Biochemist: The target is a Lactococcus toxin of the RelE/ParE family, from a type II toxin-antitoxin system.

Target sequence: MNNVRLSTKAARDLERLRDFLYYQTRSRQVLRKFDREFENAKDSISKNPSGYPLLEHNKKIRKKYQWKYWYFFIDYSDEVVIQRIFHESENWLNNLE

Starting nanobody: QVQLQESGGGLVQPGGSLRLSCAASGFSLNIYLTSWVRQAPGEGREWVSDIGLIFGRQFYADSVKGRFTIARDNVKNTLYLLMDSLKSDDTAVYYCARGNNFLAPFLGEFTHWGQGTQVTVSS

The two are predicted to dock like this:
């Protein structure tokens, strides 16, 4: 946790995605699943940030798939910053700028 | 028809306060993400603040955090920006802009804009 944080855009993505998930399911249990998978993604990134593939034309950004969502992050020397979070069905390639 | 109309701008001294309003019609602020965005003379647009659709979490640009407060009134379908401790760097046209379709995962891009309201902070 202490060496992985969200950018402002990623925090807004998280809120947007939780809103939509609740709208679709009306289930707090599904939201708790989402929250657990988000924490698992952060933990996995924290343990081995270099283990995830770089984007083809942006060698600073790495991507991780976790339970229906892509996490895009940059590994800085003293922290890892999640830049964006998208659902797997979103057109994320055109929106990573 | 979708409309966004900002109001509440004006001339204010440094350290002063203003409250901006964005009246939305043709859609519900509970359905489409609607944000405050500003543009200073000769500069690009800067996202300022928004508020989550269902759970109401508030987000701010670092440049305004601790000084600005966003609020949404669902009865009046109106978004507010309470601006305190204003500085000359806050001089800009302030817009409200509607976000993407809530019913699909949205990408954070704005699709509709108001005409803006001028905020001028000068001594």
């Amino acid at each position: 946790m202490n060496n992985v944080r969200l950018s402002t855009k990623a925090a807004r993505d998280l809120e947007r995605l939780r809103d939509f998930l609740y709208y679709q399911t009306r289930s707090r249990q599904v939201l708790r699943k989402f929250d657990r998978e988000f924490e698992n993604a952060k933990d996995s990134i924290s343990k081995n940030p270099s283990g995830y593939p770089l984007l083809e034309h942006n060698k600073k950004i790495r991507k991780k798939y976790q339970w229906k969502y892509w996490y895009f992050f940059i590994d800085y020397s003293d922290e890892v910053v999640i830049q964006r979070i998208f659902h797997e069905s979103e057109n994320w390639l055109n929106n990573l700028e | 028809q979708v409309q966004l109309q900002e109001s509440g701008g004006g001339l204010v001294q440094p350290g002063g306060s203003l409250r901006l309003s964005c009246a939305a019609s043709g859609f519900s602020l509970n359905i489409y993400l609607t944000s405050w965005v500003r543009q200073a003379p000769g500069e690009g647009r800067e996202w300022v603040s928004d508020i989550g659709l269902i759970f109401g979490r508030q987000f701010y640009a670092d440049s305004v955090k601790g000084r600005f407060t966003i609020a949404r009134d669902n009865v009046k379908n109106t978004l507010y920006l309470l601006m305190d401790s204003l500085k000359s760097d806050d001089t800009a046209v302030y817009y409200c802009a509607r976000g993407n379709n809530f019913l699909a995962p949205f990408l954070g891009e704005f699709t509709h804009w108001g005409q803006g309201t001028q905020v001028t902070v000068s001594s």

Structural biologist: All structures and binding outcomes here are computed predictions, not measurements.

Biochemist: In the first round, would D50→Q with F55→V in the nanobody be a gain or a loss for binding?

Structural biologist: A large predicted loss. In CDR2, D50 forms a salt bridge with target R12, and F55 rests against target D19, Y22 and L31. Glutamine removes the charge and valine the ring, so either could be responsible. The variant has no reliable modelled position.

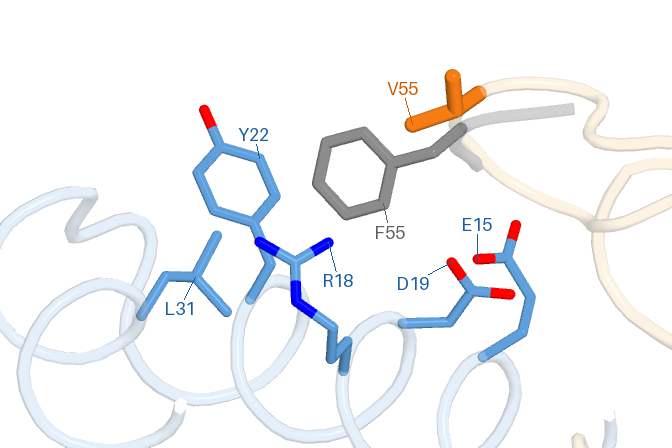
F55→V overlaid on the earlier pose, with the old side chain gray, the new one orange, and target residues including D19, Y22 and L31 blue. Throughout, dashed lines are the polar contacts of just the one model drawn; a bond that most other predictions lack is treated as absent in the text.

Biochemist: Is L53→D with P105→E stronger or weaker than the start?

Structural biologist: Much weaker, by prediction. L53 in CDR2 makes a backbone hydrogen bond to target D19, while P105 in CDR3 lies against target F20, H87 and E90. The new contacts are uncertain, but both changes put an acid near a target acid, suggesting repulsion.

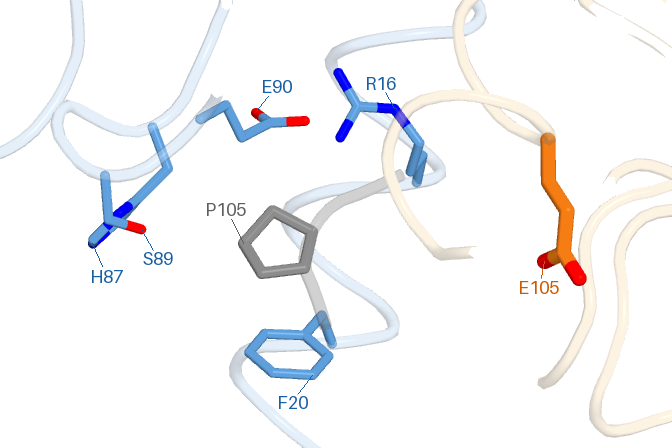
P105→E overlaid on the earlier pose, near target F20, H87 and E90.

Biochemist: Does F55→Y with L107→D make a poorer binder?

Structural biologist: Yes, it is predicted to be poorer. Tyrosine adds a hydroxyl to the ring near target L31. Aspartate replaces a hydrophobic CDR3 residue whose backbone bonds to target R84. Burying either polar group may be costly, though no dependable pose confirms that.

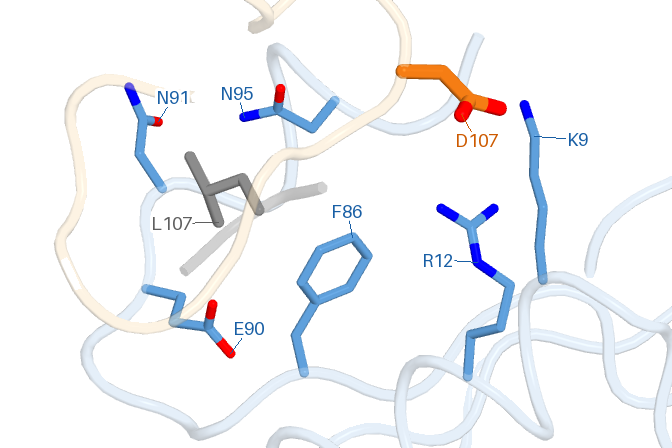
L107→D overlaid on the earlier pose, near target F86, E90 and N95.

Biochemist: Would F55→Y paired with F59→Y be a gain or a loss?

Structural biologist: A large computed loss. F59 in CDR2 covers A11, R12 and E15 on a target helix. Two added hydroxyls leave the binder's placement uncertain, suggesting that at least one site prefers a plain ring.

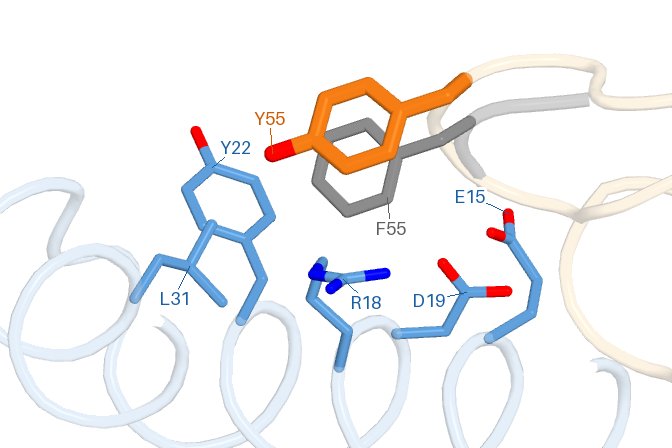
F55→Y beside target D19, Y22 and L31.

Biochemist: Which describes F59→V with L107→T, stronger or weaker?

Structural biologist: Far weaker in the prediction, so the start remains the best design so far. Both side chains shrink, and valine may not span target A11, R12 and E15 as the ring does. The model is too uncertain to tell.

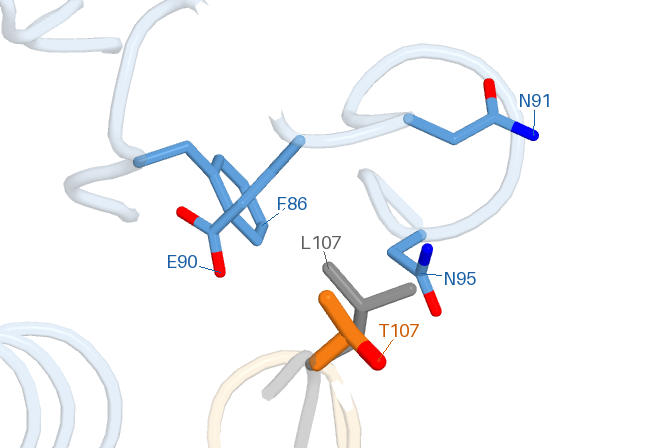
L107→T beside target F86, E90 and N95.

Biochemist: Is I54→F with G56→K a poorer binder?

Structural biologist: No, it is predicted to be better, and both CDR2 changes carry forward. F54 keeps isoleucine's contacts with target D19 and Y23, reaches Y22, and adds a backbone hydrogen bond to D19. A ring plausibly suits those tyrosines. Where G56 only grazes target E15, K56 bonds to it through its backbone. Binder F55 and L103 pick up target R18 and F20 respectively, while binder R57 loses packing against E15. Neither change can take sole credit.

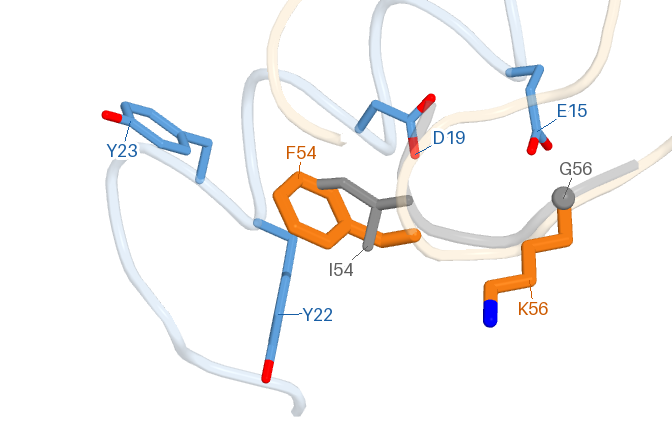
I54→F and G56→K with target E15, D19, Y22 and Y23.

Biochemist: On that design, would L29→M with L103→P be a gain or a loss?

Structural biologist: A predicted gain, and both are kept. Position 29 in CDR1 makes no lasting target contact either way. In CDR3, L103 touches target F20 and Y23, whereas proline keeps only F20. The contacts don't explain the gain, though proline might stiffen the loop helpfully.

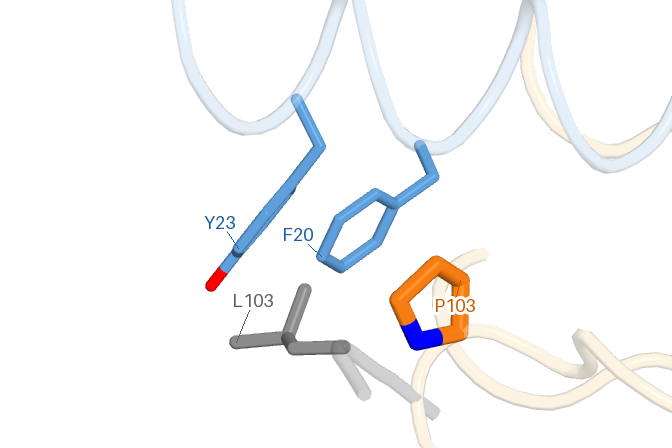
L103→P beside target F20 and Y23.

Biochemist: Is D50→Y with F106→I stronger or weaker than the best design so far?

Structural biologist: Much weaker, as modelled, with no trustworthy placement. Tyrosine cannot replace the salt bridge to target R12, and isoleucine removes the CDR3 ring that now lies against target E90. Either loss could matter.

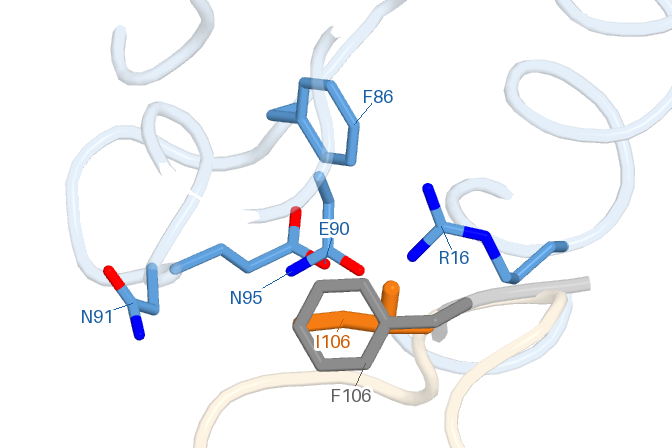
F106→I near target R16, F86 and E90.

Biochemist: Does G52→Y with F54→V bind more poorly?

Structural biologist: Yes, by prediction. G52 in CDR2 just brushes target E15 and D19, while tyrosine presses against both, plus R12 and R16. But V54 loses target Y23, and binder K56 and R57 lose their backbone bonds to E15. The added bulk may disturb the neighbouring loop.

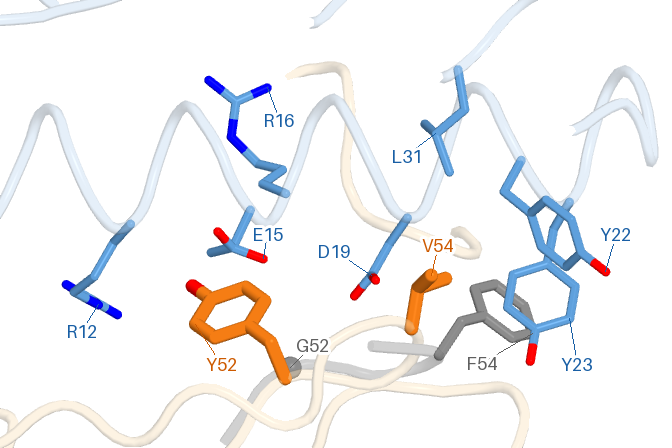
F54→V and G52→Y with target R12, E15, R16, D19 and Y23.

Biochemist: Would F54→Q with F106→L be a gain or a loss?

Structural biologist: A large modelled loss. Q54 retains target D19 and Y22 but gives up Y23. L106 only skims target R16, E90 and N95, where phenylalanine sits against E90. The rings seem to supply contact that these replacements cannot.

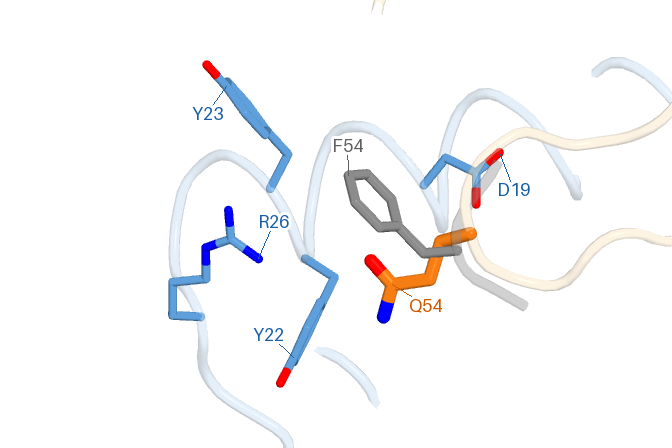
F54→Q beside target D19, Y22 and Y23.

Biochemist: Is R57→S with P103→F stronger or weaker?

Structural biologist: Predicted weaker. In CDR2, S57 keeps the backbone bond to target E15 and trades arginine's packing for another hydrogen bond. F103 reaches target R16 as well as F20. Binder F55 and P105 gain backbone bonds, while L53 loses packing against target D19. These contacts don't readily explain the decline; lost positive charge or loop stiffness might.

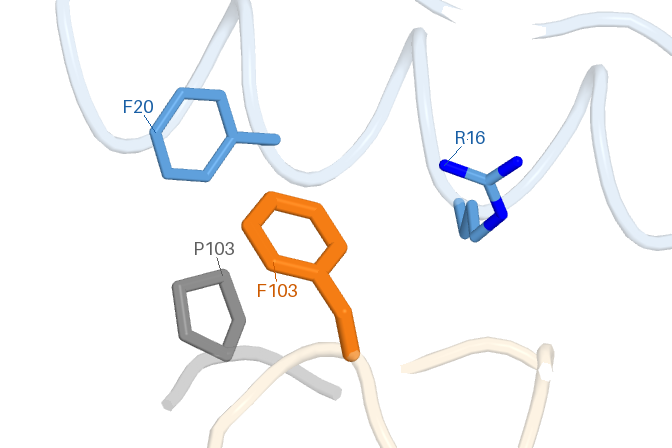
P103→F near target R16 and F20, with the old binder overlaid on the new pose.

Biochemist: Is G52→D with P105→N a poorer binder?

Structural biologist: Yes, far poorer in the prediction, and its placement is unresolved. Aspartate would bring negative charge near target E15 and D19. P105 now makes a backbone bond to target R16, and asparagine may loosen the loop presenting it.

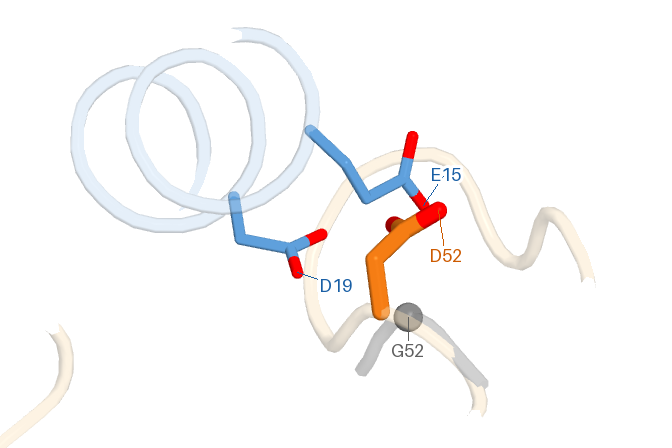
G52→D overlaid on the earlier pose, beside target E15 and D19.

Biochemist: Would F59→R with L107→D be a gain or a loss?

Structural biologist: A large loss is expected. F59 covers target A11, R12 and E15, and L107 now leans on target R16. Both sites may prefer nonpolar surface despite the nearby charges, but the new contacts cannot be assigned reliably.

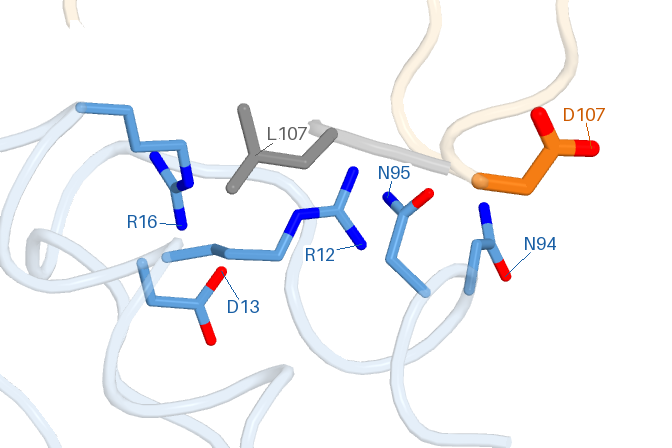
L107→D overlaid on the earlier pose, near target R12, R16 and N95.

Biochemist: Which describes R57→M with F106→H, stronger or weaker?

Structural biologist: Far weaker, as computed. M57 still lies against target E15 but lacks arginine's charge and backbone bond. H106 hardly reaches target R16 and E90, so its smaller, more polar ring may be a poor substitute for phenylalanine.

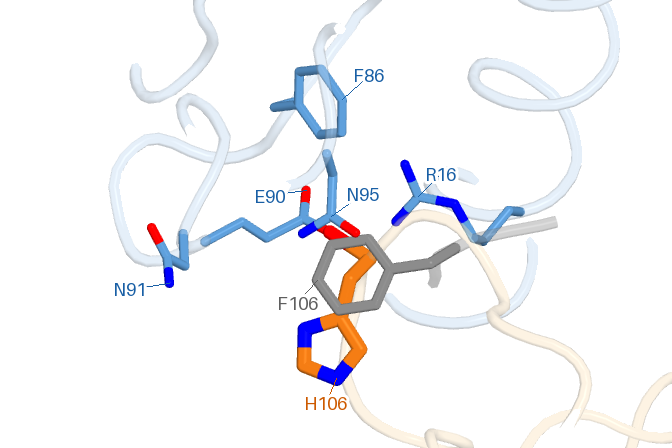
F106→H near target R16, F86 and E90.

Biochemist: Does G52→E with F102→L make a poorer binder?

Structural biologist: Yes, a much poorer one by prediction, without a settled pose. Glutamate may repel target E15 and D19, while leucine removes the CDR3 ring that meets target Y23.

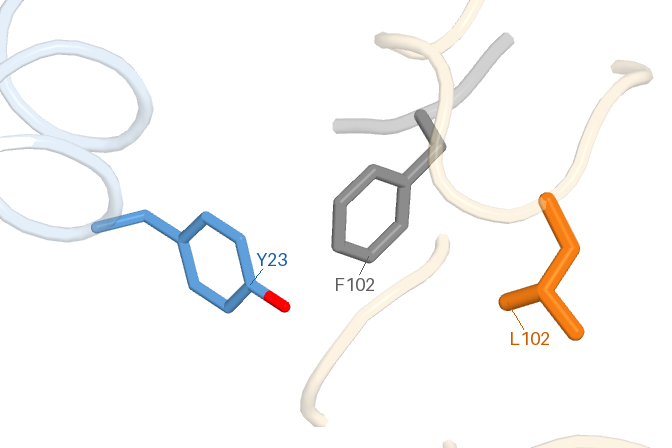
F102→L overlaid on the earlier pose, beside target Y23.

Biochemist: Would F59→H with F106→Y be a gain or a loss?

Structural biologist: A large predicted loss. H59 hydrogen-bonds to target E15 but loses A11. Y106 leaves target E90 for K9, R12 and R84, bonding to K9's backbone. The binder shifts: its R57 gains a salt bridge to E15, but its framework W47 comes off target T8 and R12. The new polar contacts apparently fail to repay the lost packing.

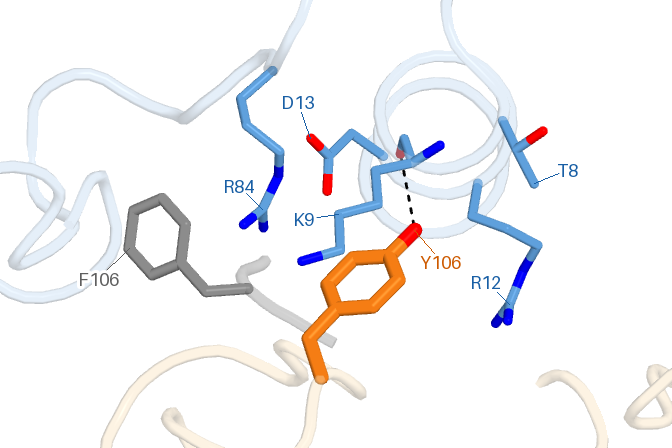
F106→Y near target K9, R12 and R84, with the old binder overlaid on the new pose.

Biochemist: Is G52→A with F106→Q stronger or weaker?

Structural biologist: Much weaker in the model, with uncertain geometry. Alanine adds a methyl near target E15 and D19, and glutamine removes the ring against target E90. Even tyrosine can be accommodated at 52, so crowding alone is a doubtful explanation.

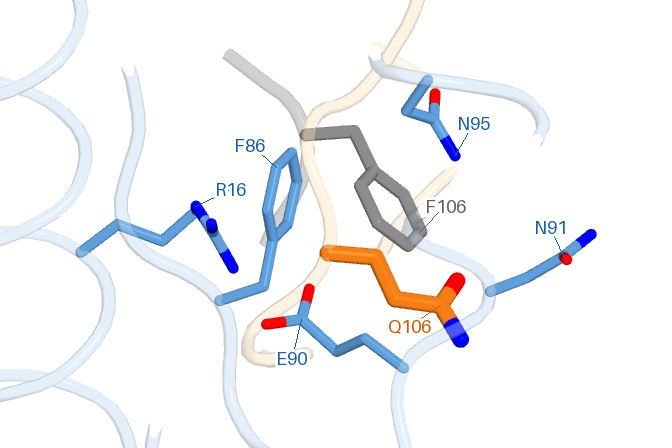
F106→Q near target R16, E90 and N95.

Biochemist: Is G99→R with A104→T a poorer binder?

Structural biologist: No, it is predicted to be far better, and both CDR3 changes are kept. G99 has no stable target contact, while R99 sits near target R12, normally an unfavorable pairing of charges. A104 grazes target R16, and T104 grazes F20 instead. Those contacts don't explain the gain. Elsewhere, binder P105 and F106 gain packing against target H87, and F55 gains a backbone bond to target D19, so the loops may settle better.

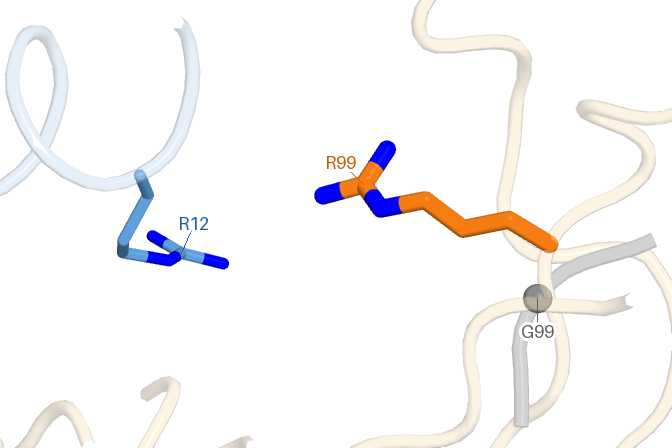
G99→R beside target R12.

Biochemist: Which design is best overall?

Structural biologist: That one, carrying L29→M, I54→F, G56→K, G99→R, L103→P and A104→T. It is predicted to bind far better than the start, with a confidently modelled interface.

Its sequence: QVQLQESGGGLVQPGGSLRLSCAASGFSMNIYLTSWVRQAPGEGREWVSDIGLFFKRQFYADSVKGRFTIARDNVKNTLYLLMDSLKSDDTAVYYCARRNNFPTPFLGEFTHWGQGTQVTVSS

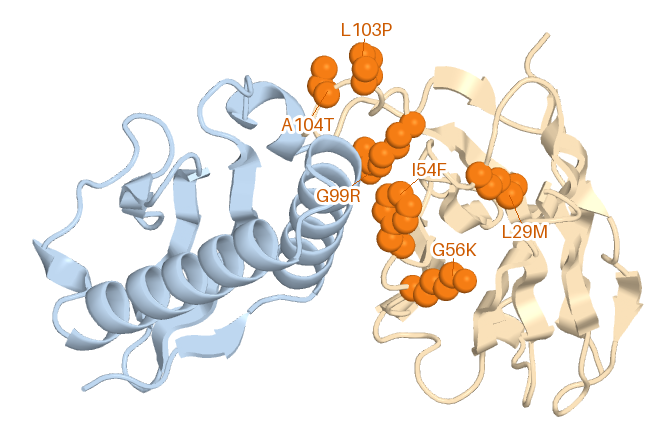
The whole final complex, with the target pale blue, the binder pale orange and side chains that differ from the start as orange spheres.

Biochemist: What does this target want from a binder?

Structural biologist: The predictions favor aromatic packing along its helical surface: binder W47 on target T8 and R12, F59 on A11, R12 and E15, F54 and F55 around D19, Y22 and Y23, and F102 on Y23. They also favor an acid at binder position 50 facing target R12, and a CDR2 backbone that hydrogen-bonds to target E15 and D19, with basic side chains at 56 and 57.

In CDR3, they favor nonpolar P105, F106 and L107 against target R16, F20, H87 and E90, with R99, P103 and T104 perhaps helping indirectly. They disfavor replacing binder G52, putting acids near target E15, D19 or E90, and making the contact rings smaller or more polar. Because every round pairs two changes, each single-position preference remains an inference.